User: A tyrosine on one helix of the target, the RNA polymerase sigma-70 factor from Paenibacillus, offers this 64-residue minibinder both a ring to pack against and a hydrogen bond.

The target is: MTDRELFELYKEQIYYFCYYLMQNQADAEDVCQEVFVKAILADRSKVQDLKSWILRIASNECSNVLRRRKTGLMKEIRTFLLSRPHSFNPVEESLYHRETKTELHQLYNKLPDKIRMVVVLRYVNELTVPEISRVINIPEGTAKSRLNRGLKLLKKMVVSQVKEMNSSESVF

The starting binder is: PPHRFFFEDLAMDVLLSSPGDSPETIEYALRIARAPDAARFARNFERLRRLSREERRRPFAAAA

The two are predicted to dock like this:
Amino acid sequence: MTDRELFELYKEQIYYFCYYLMQNQADAEDVCQEVFVKAILADRSKVQDLKSWILRIASNECSNVLRRRKTGLMKEIRTFLLSRPHSFNPVEESLYHRETKTELHQLYNKLPDKIRMVVVLRYVNELTVPEISRVINIPEGTAKSRLNRGLKLLKKMVVSQVKEMNSSESVF
Amino acid sequence: PPHRFFFEDLAMDVLLSSPGDSPETIEYALRIARAPDAARFARNFERLRRLSREERRRPFAAAA
């Protein structure tokens, strides 16, 4: 499989994984580029499951960025750097509707990082619980518990949004 | 479209994750999920919710 074929096969899967994990589109694009650079430079000759393999690279890269963003080191790096490399252009407009991305992205951003990772793998990348367990190296029980917690948190967010809309418009 | 069901599956699982549904909550979830057949989704949700409620009301005091 050529590097171009790898990119064309997984560009949507990896981009939307990064998009729903990162706080904004610029960070998602930067991480997505780094994932493909790493995947292209790696030895793929022994890889049997390319989807799980590239999602493992992506989950590791996203986790590193999220962890560094929470530390002073990542803030210092951003302050020192005047420009970001944007050699990859993942926003080929055929991929997504802008309005849907914004609203759902905001809900995902309110999830704790470890819970968001599992929810994205399950519902954006369509992995099973056993597959999630293998990709991010956590017990299956932990993956299931984080999924259940994520669903309950998302429901609380949806209910809260509906209550705010109703209370601002009319008396019941 | 490549996102045909993962948003719909999420919306279904979110709604079923706990009680406290209103018509407005269901409509909001369908909108963000971009469900292609909202009527079918709503019927499926109501069927699954009723099944879950009936299972909880079964007399387990006798069975275990």

How do they meet?

Advisor: That tyrosine, target Tyr123, lies against Phe6, Asp9, Leu10 and Asp13 of the binder's first helix. The second helix reaches target Glu103 and the stretch from Val158 to Met165. Every structure and change in binding described here is computed, not measured.

User: What does Tyr28Gln do in the binder's second helix?

Advisor: It underperforms badly in silico, so the start remains the working design. Tyrosine hydrogen-bonds to target Glu103 and covers Val158, Gln161, Val162 and Met165. With glutamine the binder cannot be placed reliably, suggesting that this largely hydrophobic patch needs the ring.

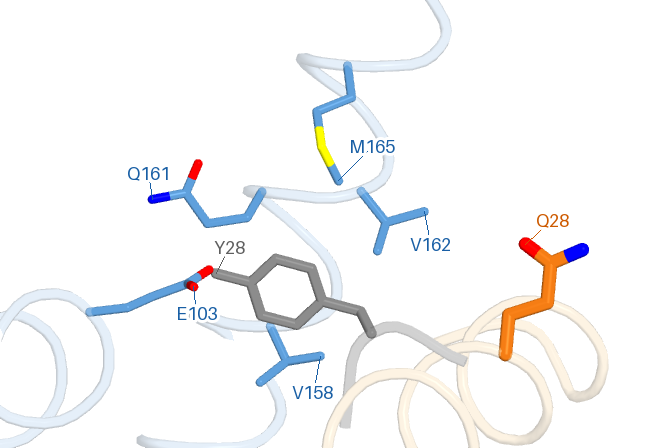
Tyr28Gln is overlaid on the earlier pose, with the old side chain gray, the new orange, and target Glu103, Val158, Gln161, Val162 and Met165 blue. Here and below, any dashes link polar atoms that lie close in one sampled model; the text follows the consensus of the predictions, so the two can differ.

User: And Gly20Gln, in the loop after the first helix?

Advisor: It is predicted to destabilize the complex and is dropped. Glycine has no lasting contact, while glutamine grazes target Lys155, to which binder Ser18 gains a hydrogen bond. The loop may need glycine's flexibility.

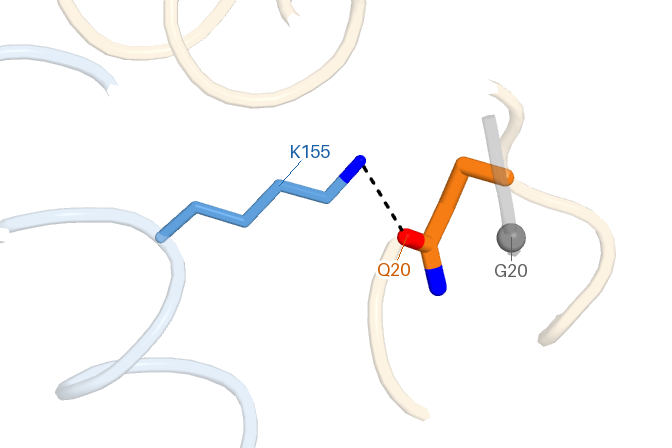
Gly20Gln is overlaid on the new pose beside target Lys155.

User: What about Ser17Glu/Arg34Gly, in the first helix and the loop after the second?

Advisor: The pair underperforms in silico and is set aside. Glutamate extends serine's contact with target Leu151 to Lys152 and Lys155, but glycine gives up arginine's hydrogen bond to target His97 and its packing there and on Thr100. This round cannot separate the two effects.

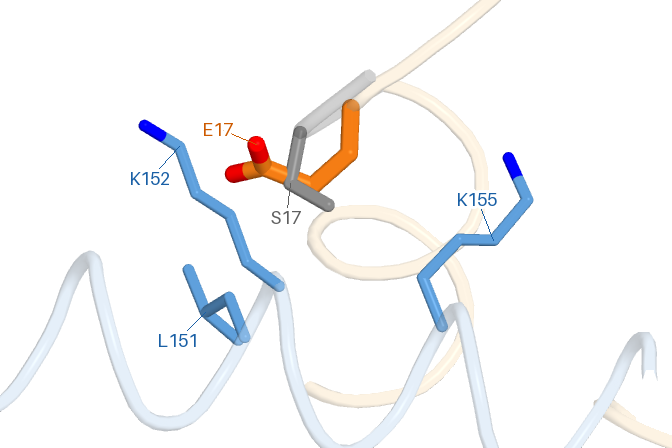
Ser17Glu appears with target Leu151, Lys152 and Lys155.

User: How does the loop mutation Pro19Trp fare?

Advisor: The complex is predicted to be less stable. Proline brushes target Lys155, whereas tryptophan finds no steady partner. The binder shifts, and its Leu15 loses a backbone hydrogen bond to that lysine. Proline stays, and may help by shaping the loop.

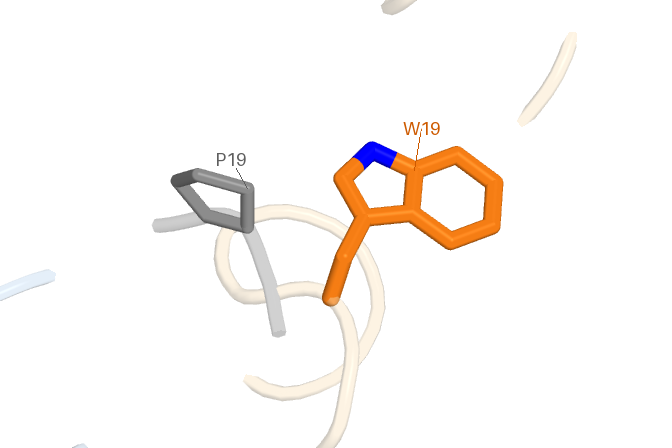
Pro19Trp is overlaid on the new pose, with no target residue nearby.

User: And Phe7Ile, in the first helix?

Advisor: It is predicted to destabilize the complex severely and is rejected. Phenylalanine rests against target Tyr20 and Leu104, while isoleucine yields no trustworthy arrangement. Hydrophobicity alone seems insufficient here.

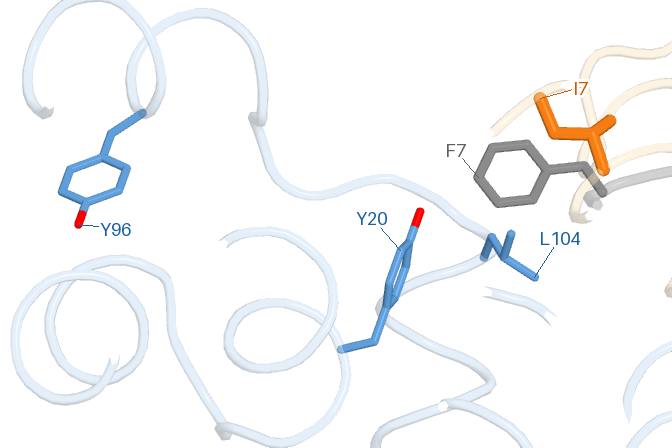
Phe7Ile appears with target Tyr20, Tyr96 and Leu104.

User: What follows from Ile32Lys, in the second helix?

Advisor: It underperforms heavily in silico, so isoleucine stays. Isoleucine leans on target Glu103. Although lysine could in principle pair with that acid, no dependable binding mode emerges, so fit may matter more than charge.

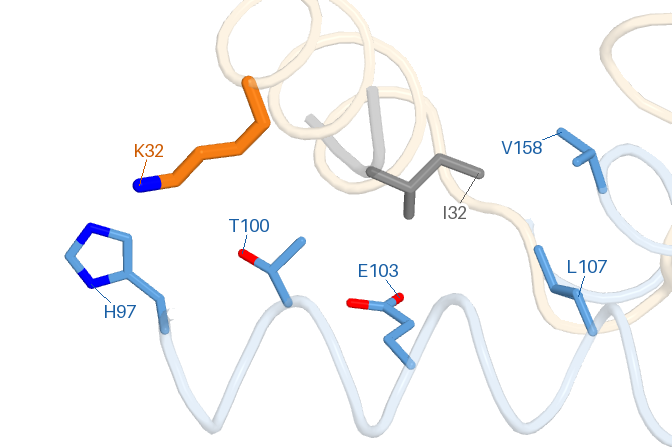
Ile32Lys is overlaid on the earlier pose with target His97, Thr100, Glu103, Leu107 and Val158.

User: And Glu24Val, in the same helix?

Advisor: This underperforms in silico and is discarded. Glutamate skims target Val162 and Asn166, while valine settles against Val162, and contacts form elsewhere too. Those gains do not explain the result.

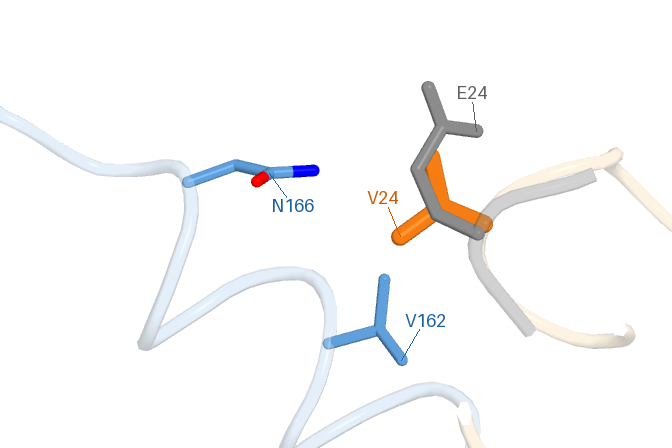
Glu24Val appears with target Val162 and Asn166.

User: What does Phe7Trp/Ser17Glu do in the first helix?

Advisor: It outperforms the start in silico and becomes the working design. Tryptophan keeps phenylalanine's partners, target Tyr20 and Leu104, and adds His105 and Tyr108. Glutamate keeps target Leu151 and adds Lys152. The pose shifts, bringing binder Ile32 against target Leu104 and binder Arg34 against target Thr102. A broader ring among aromatics and an acid beside a lysine both plausibly help, but neither is isolated.

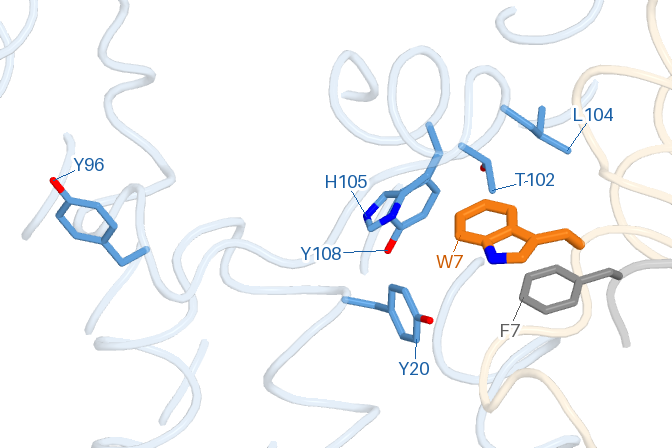
Phe7Trp appears with target Tyr20, Tyr96, Thr102, Leu104, His105 and Tyr108.

User: What about Arg34Gly alone?

Advisor: A large destabilization is predicted, so arginine stays. It lies against target Thr102, and with glycine the binder's placement becomes uncertain. The loop may lose an anchor or grow too flexible.

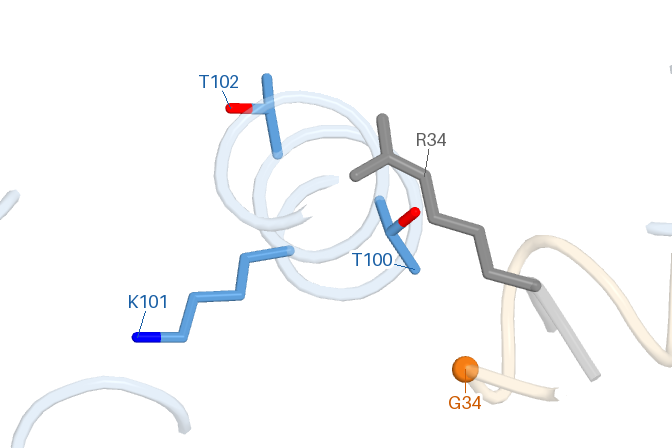
Arg34Gly appears with target Thr100, Lys101 and Thr102.

User: And Arg4Pro/Phe5Leu, early in the first helix?

Advisor: Together they underperform in silico and are dropped. Binder Arg4 contacts target Tyr16, and binder Phe5 meets target Tyr20, Tyr108, Tyr123 and Val124. Neither replacement holds a contact. Lost packing is a likely cause, though either mutation could be responsible.

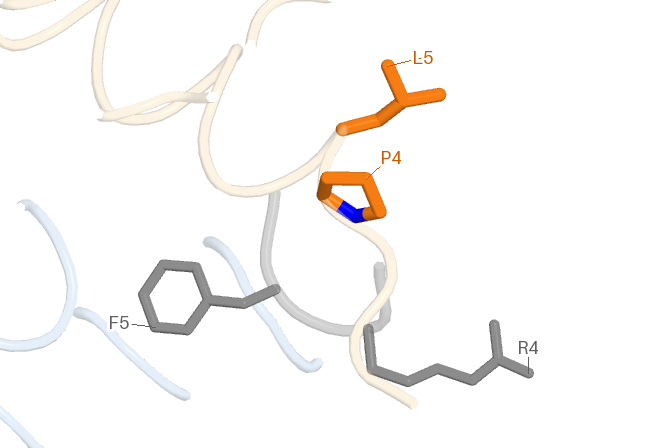
Arg4Pro/Phe5Leu is overlaid on the new pose, with no target residue nearby.

User: How does Ile32His fare?

Advisor: It is predicted to destabilize the complex greatly and is rejected. Isoleucine sits against target Glu103 and Leu104, with a backbone-to-backbone hydrogen bond to the latter. Histidine gives no reliable pose, perhaps because a flat, polar ring fits poorly there.

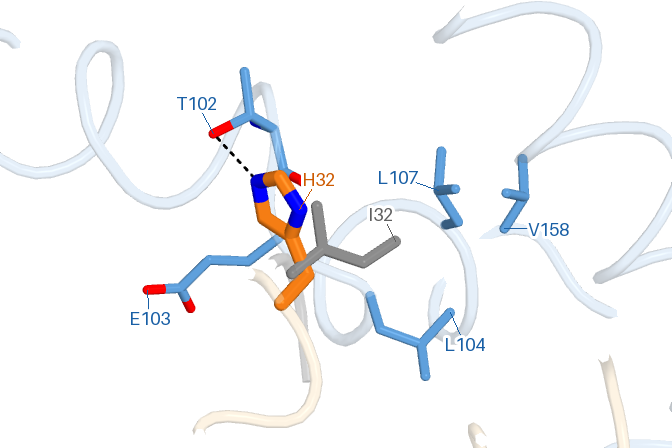
Ile32His appears with target Thr102, Glu103, Leu104, Leu107 and Val158.

User: And Asp9Ser, in the first helix?

Advisor: It performs about equally in silico, and the working design is unchanged. Both side chains touch target Tyr123, so that contact apparently needs no charge.

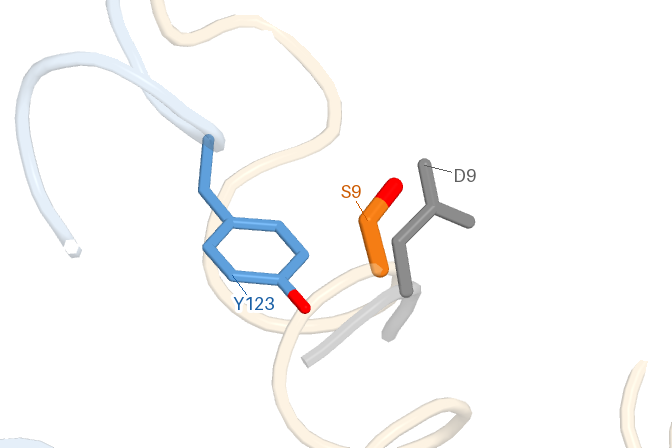
Asp9Ser appears with target Tyr123.

User: What does Arg34Met do in its loop?

Advisor: It underperforms by a wide margin in silico and is discarded. Methionine loses arginine's contact with target Thr102, and the binder shifts. Since a long neutral chain fares poorly just as glycine does, arginine's charged tip probably matters.

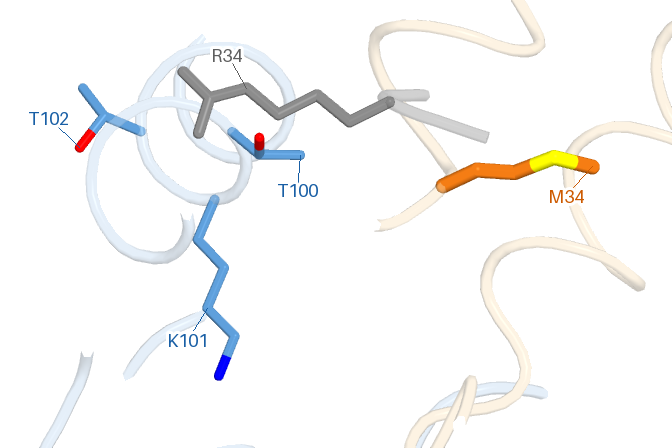
Arg34Met appears with target Thr100, Lys101 and Thr102.

User: And Ile32Val?

Advisor: Valine is predicted to destabilize the complex, so isoleucine remains. Packing against target Glu103 and Leu104 survives, but the backbone hydrogen bond disappears. Taken with lysine and histidine, this suggests a preference for an aliphatic chain of isoleucine's size.

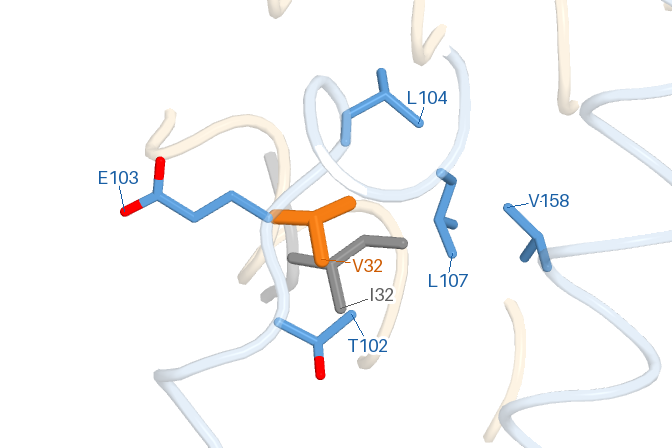
Ile32Val appears with target Thr102, Glu103, Leu104, Leu107 and Val158.

User: What about Glu8Phe, in the first helix?

Advisor: It is predicted to stabilize the complex and joins the working design. Neither residue steadily touches the target. The pose shifts, with binder Phe6 gaining target Tyr108 while some other contacts vanish, so the contacts offer no clear explanation.

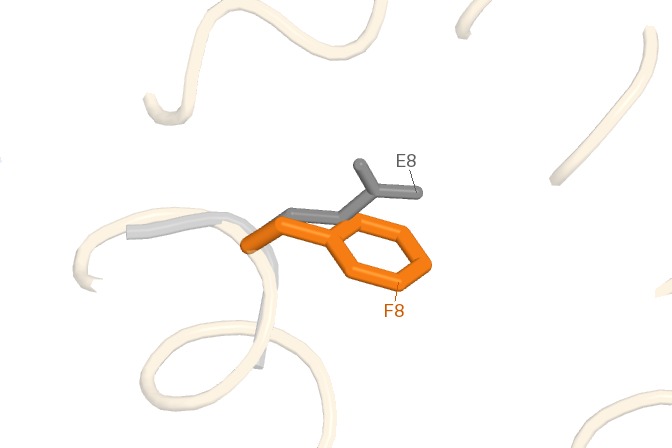
Glu8Phe appears with no target residue nearby.

User: And Leu15Ile, further along that helix?

Advisor: In silico it underperforms sharply, and leucine stays. Leucine only grazes target Lys155, yet isoleucine leaves no convincing pose. So light a contact explains little, though branching near the backbone may disturb the helix.

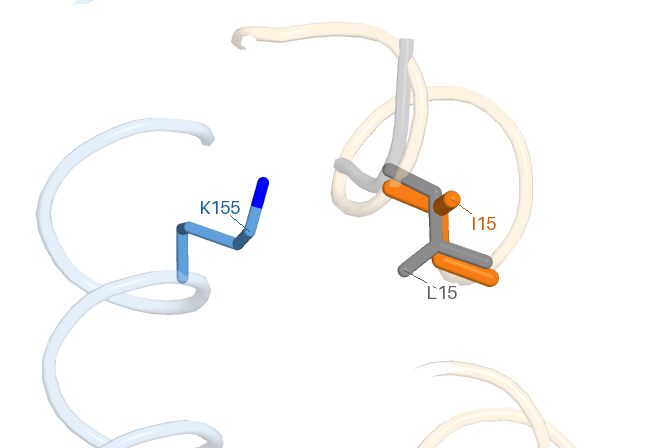
Leu15Ile appears with target Lys155.

User: How does Glu17Ser/Arg34Gly fare?

Advisor: The pair is predicted to destabilize the complex strongly and is rejected. Serine retains glutamate's contacts with target Leu151 and Lys152, while glycine loses target Thr102. The earlier round with Arg34Gly alone makes it the likelier cause.

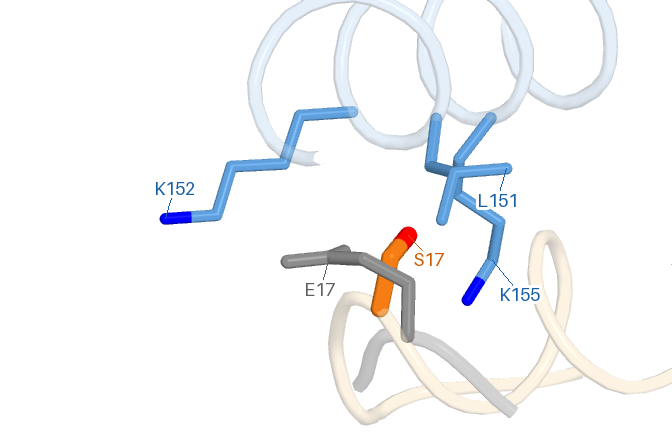
Glu17Ser appears with target Leu151, Lys152 and Lys155.

User: And Arg57Gln, in the fourth helix?

Advisor: It underperforms in silico and is dropped. Arginine forms a salt bridge with target Glu126, whereas neutral glutamine makes no lasting contact. The lost charge pair is a plausible cause, although first-helix contacts also rearrange.

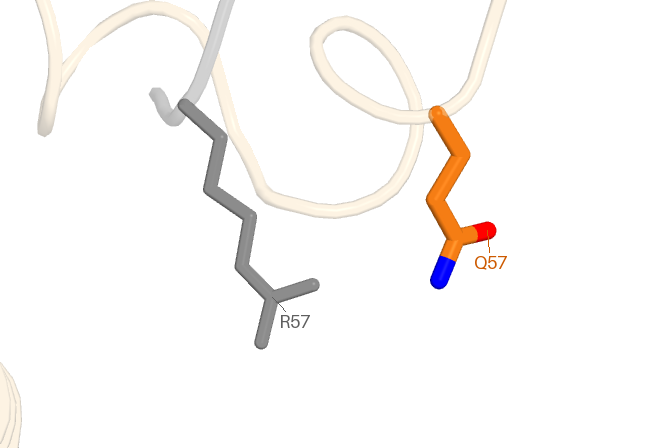
Arg57Gln is overlaid on the new pose, with no target residue nearby.

User: What does Pro59Val do in that helix?

Advisor: It outperforms the working design in silico and is kept. Neither residue holds a target contact. Valine restores a backbone amide hydrogen, which may steady the helix, and a like-charge approach between binder Asp9 and target Glu126 disappears. Any benefit appears indirect.

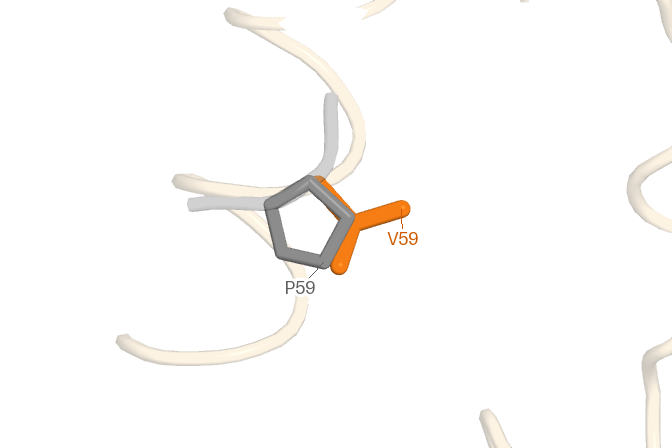
Pro59Val appears with no target residue nearby.

User: Which design comes out best overall?

Advisor: The one carrying Phe7Trp/Glu8Phe/Ser17Glu/Pro59Val, which far outperforms the start in silico and has a confidently predicted interface.

Its sequence is: PPHRFFWFDLAMDVLLESPGDSPETIEYALRIARAPDAARFARNFERLRRLSREERRRVFAAAA

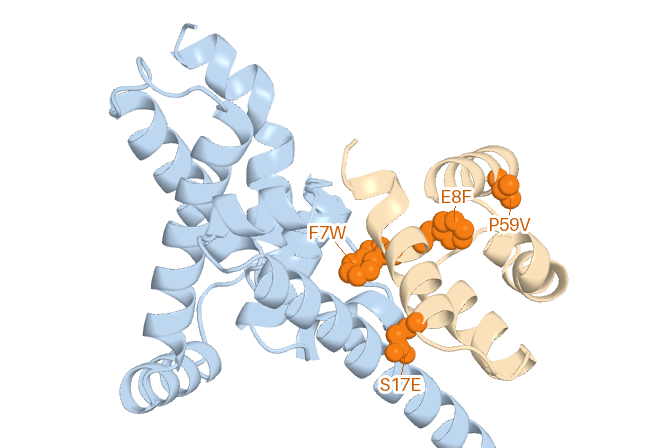
The whole final complex shows the target pale blue, the binder pale orange, and side chains that differ from the start as orange spheres.

User: What does this target want from a binder?

Advisor: The predictions favor a first helix with aromatics at positions 6 and 7 against target Tyr20 and Tyr108, aliphatic chains at 10 and 14 around target Leu154, and an aspartate at 13 hydrogen-bonding to target Tyr123. In the second helix they favor tyrosine at 28 over target Val158, Val162 and Met165, and isoleucine at 32 beside target Leu104.

Complementary charges surround this core in the model: binder Asp21 with target Lys155, binder Arg34 with target Glu103, and binder Arg57 with target Glu126. The predictions argue against removing the binder's rings at 7 and 28, neutralizing those arginines, or making position 32 smaller or polar. They also advise care with binder Leu15, Pro19 and Gly20, which hardly touch the target yet tolerate none of the replacements tried.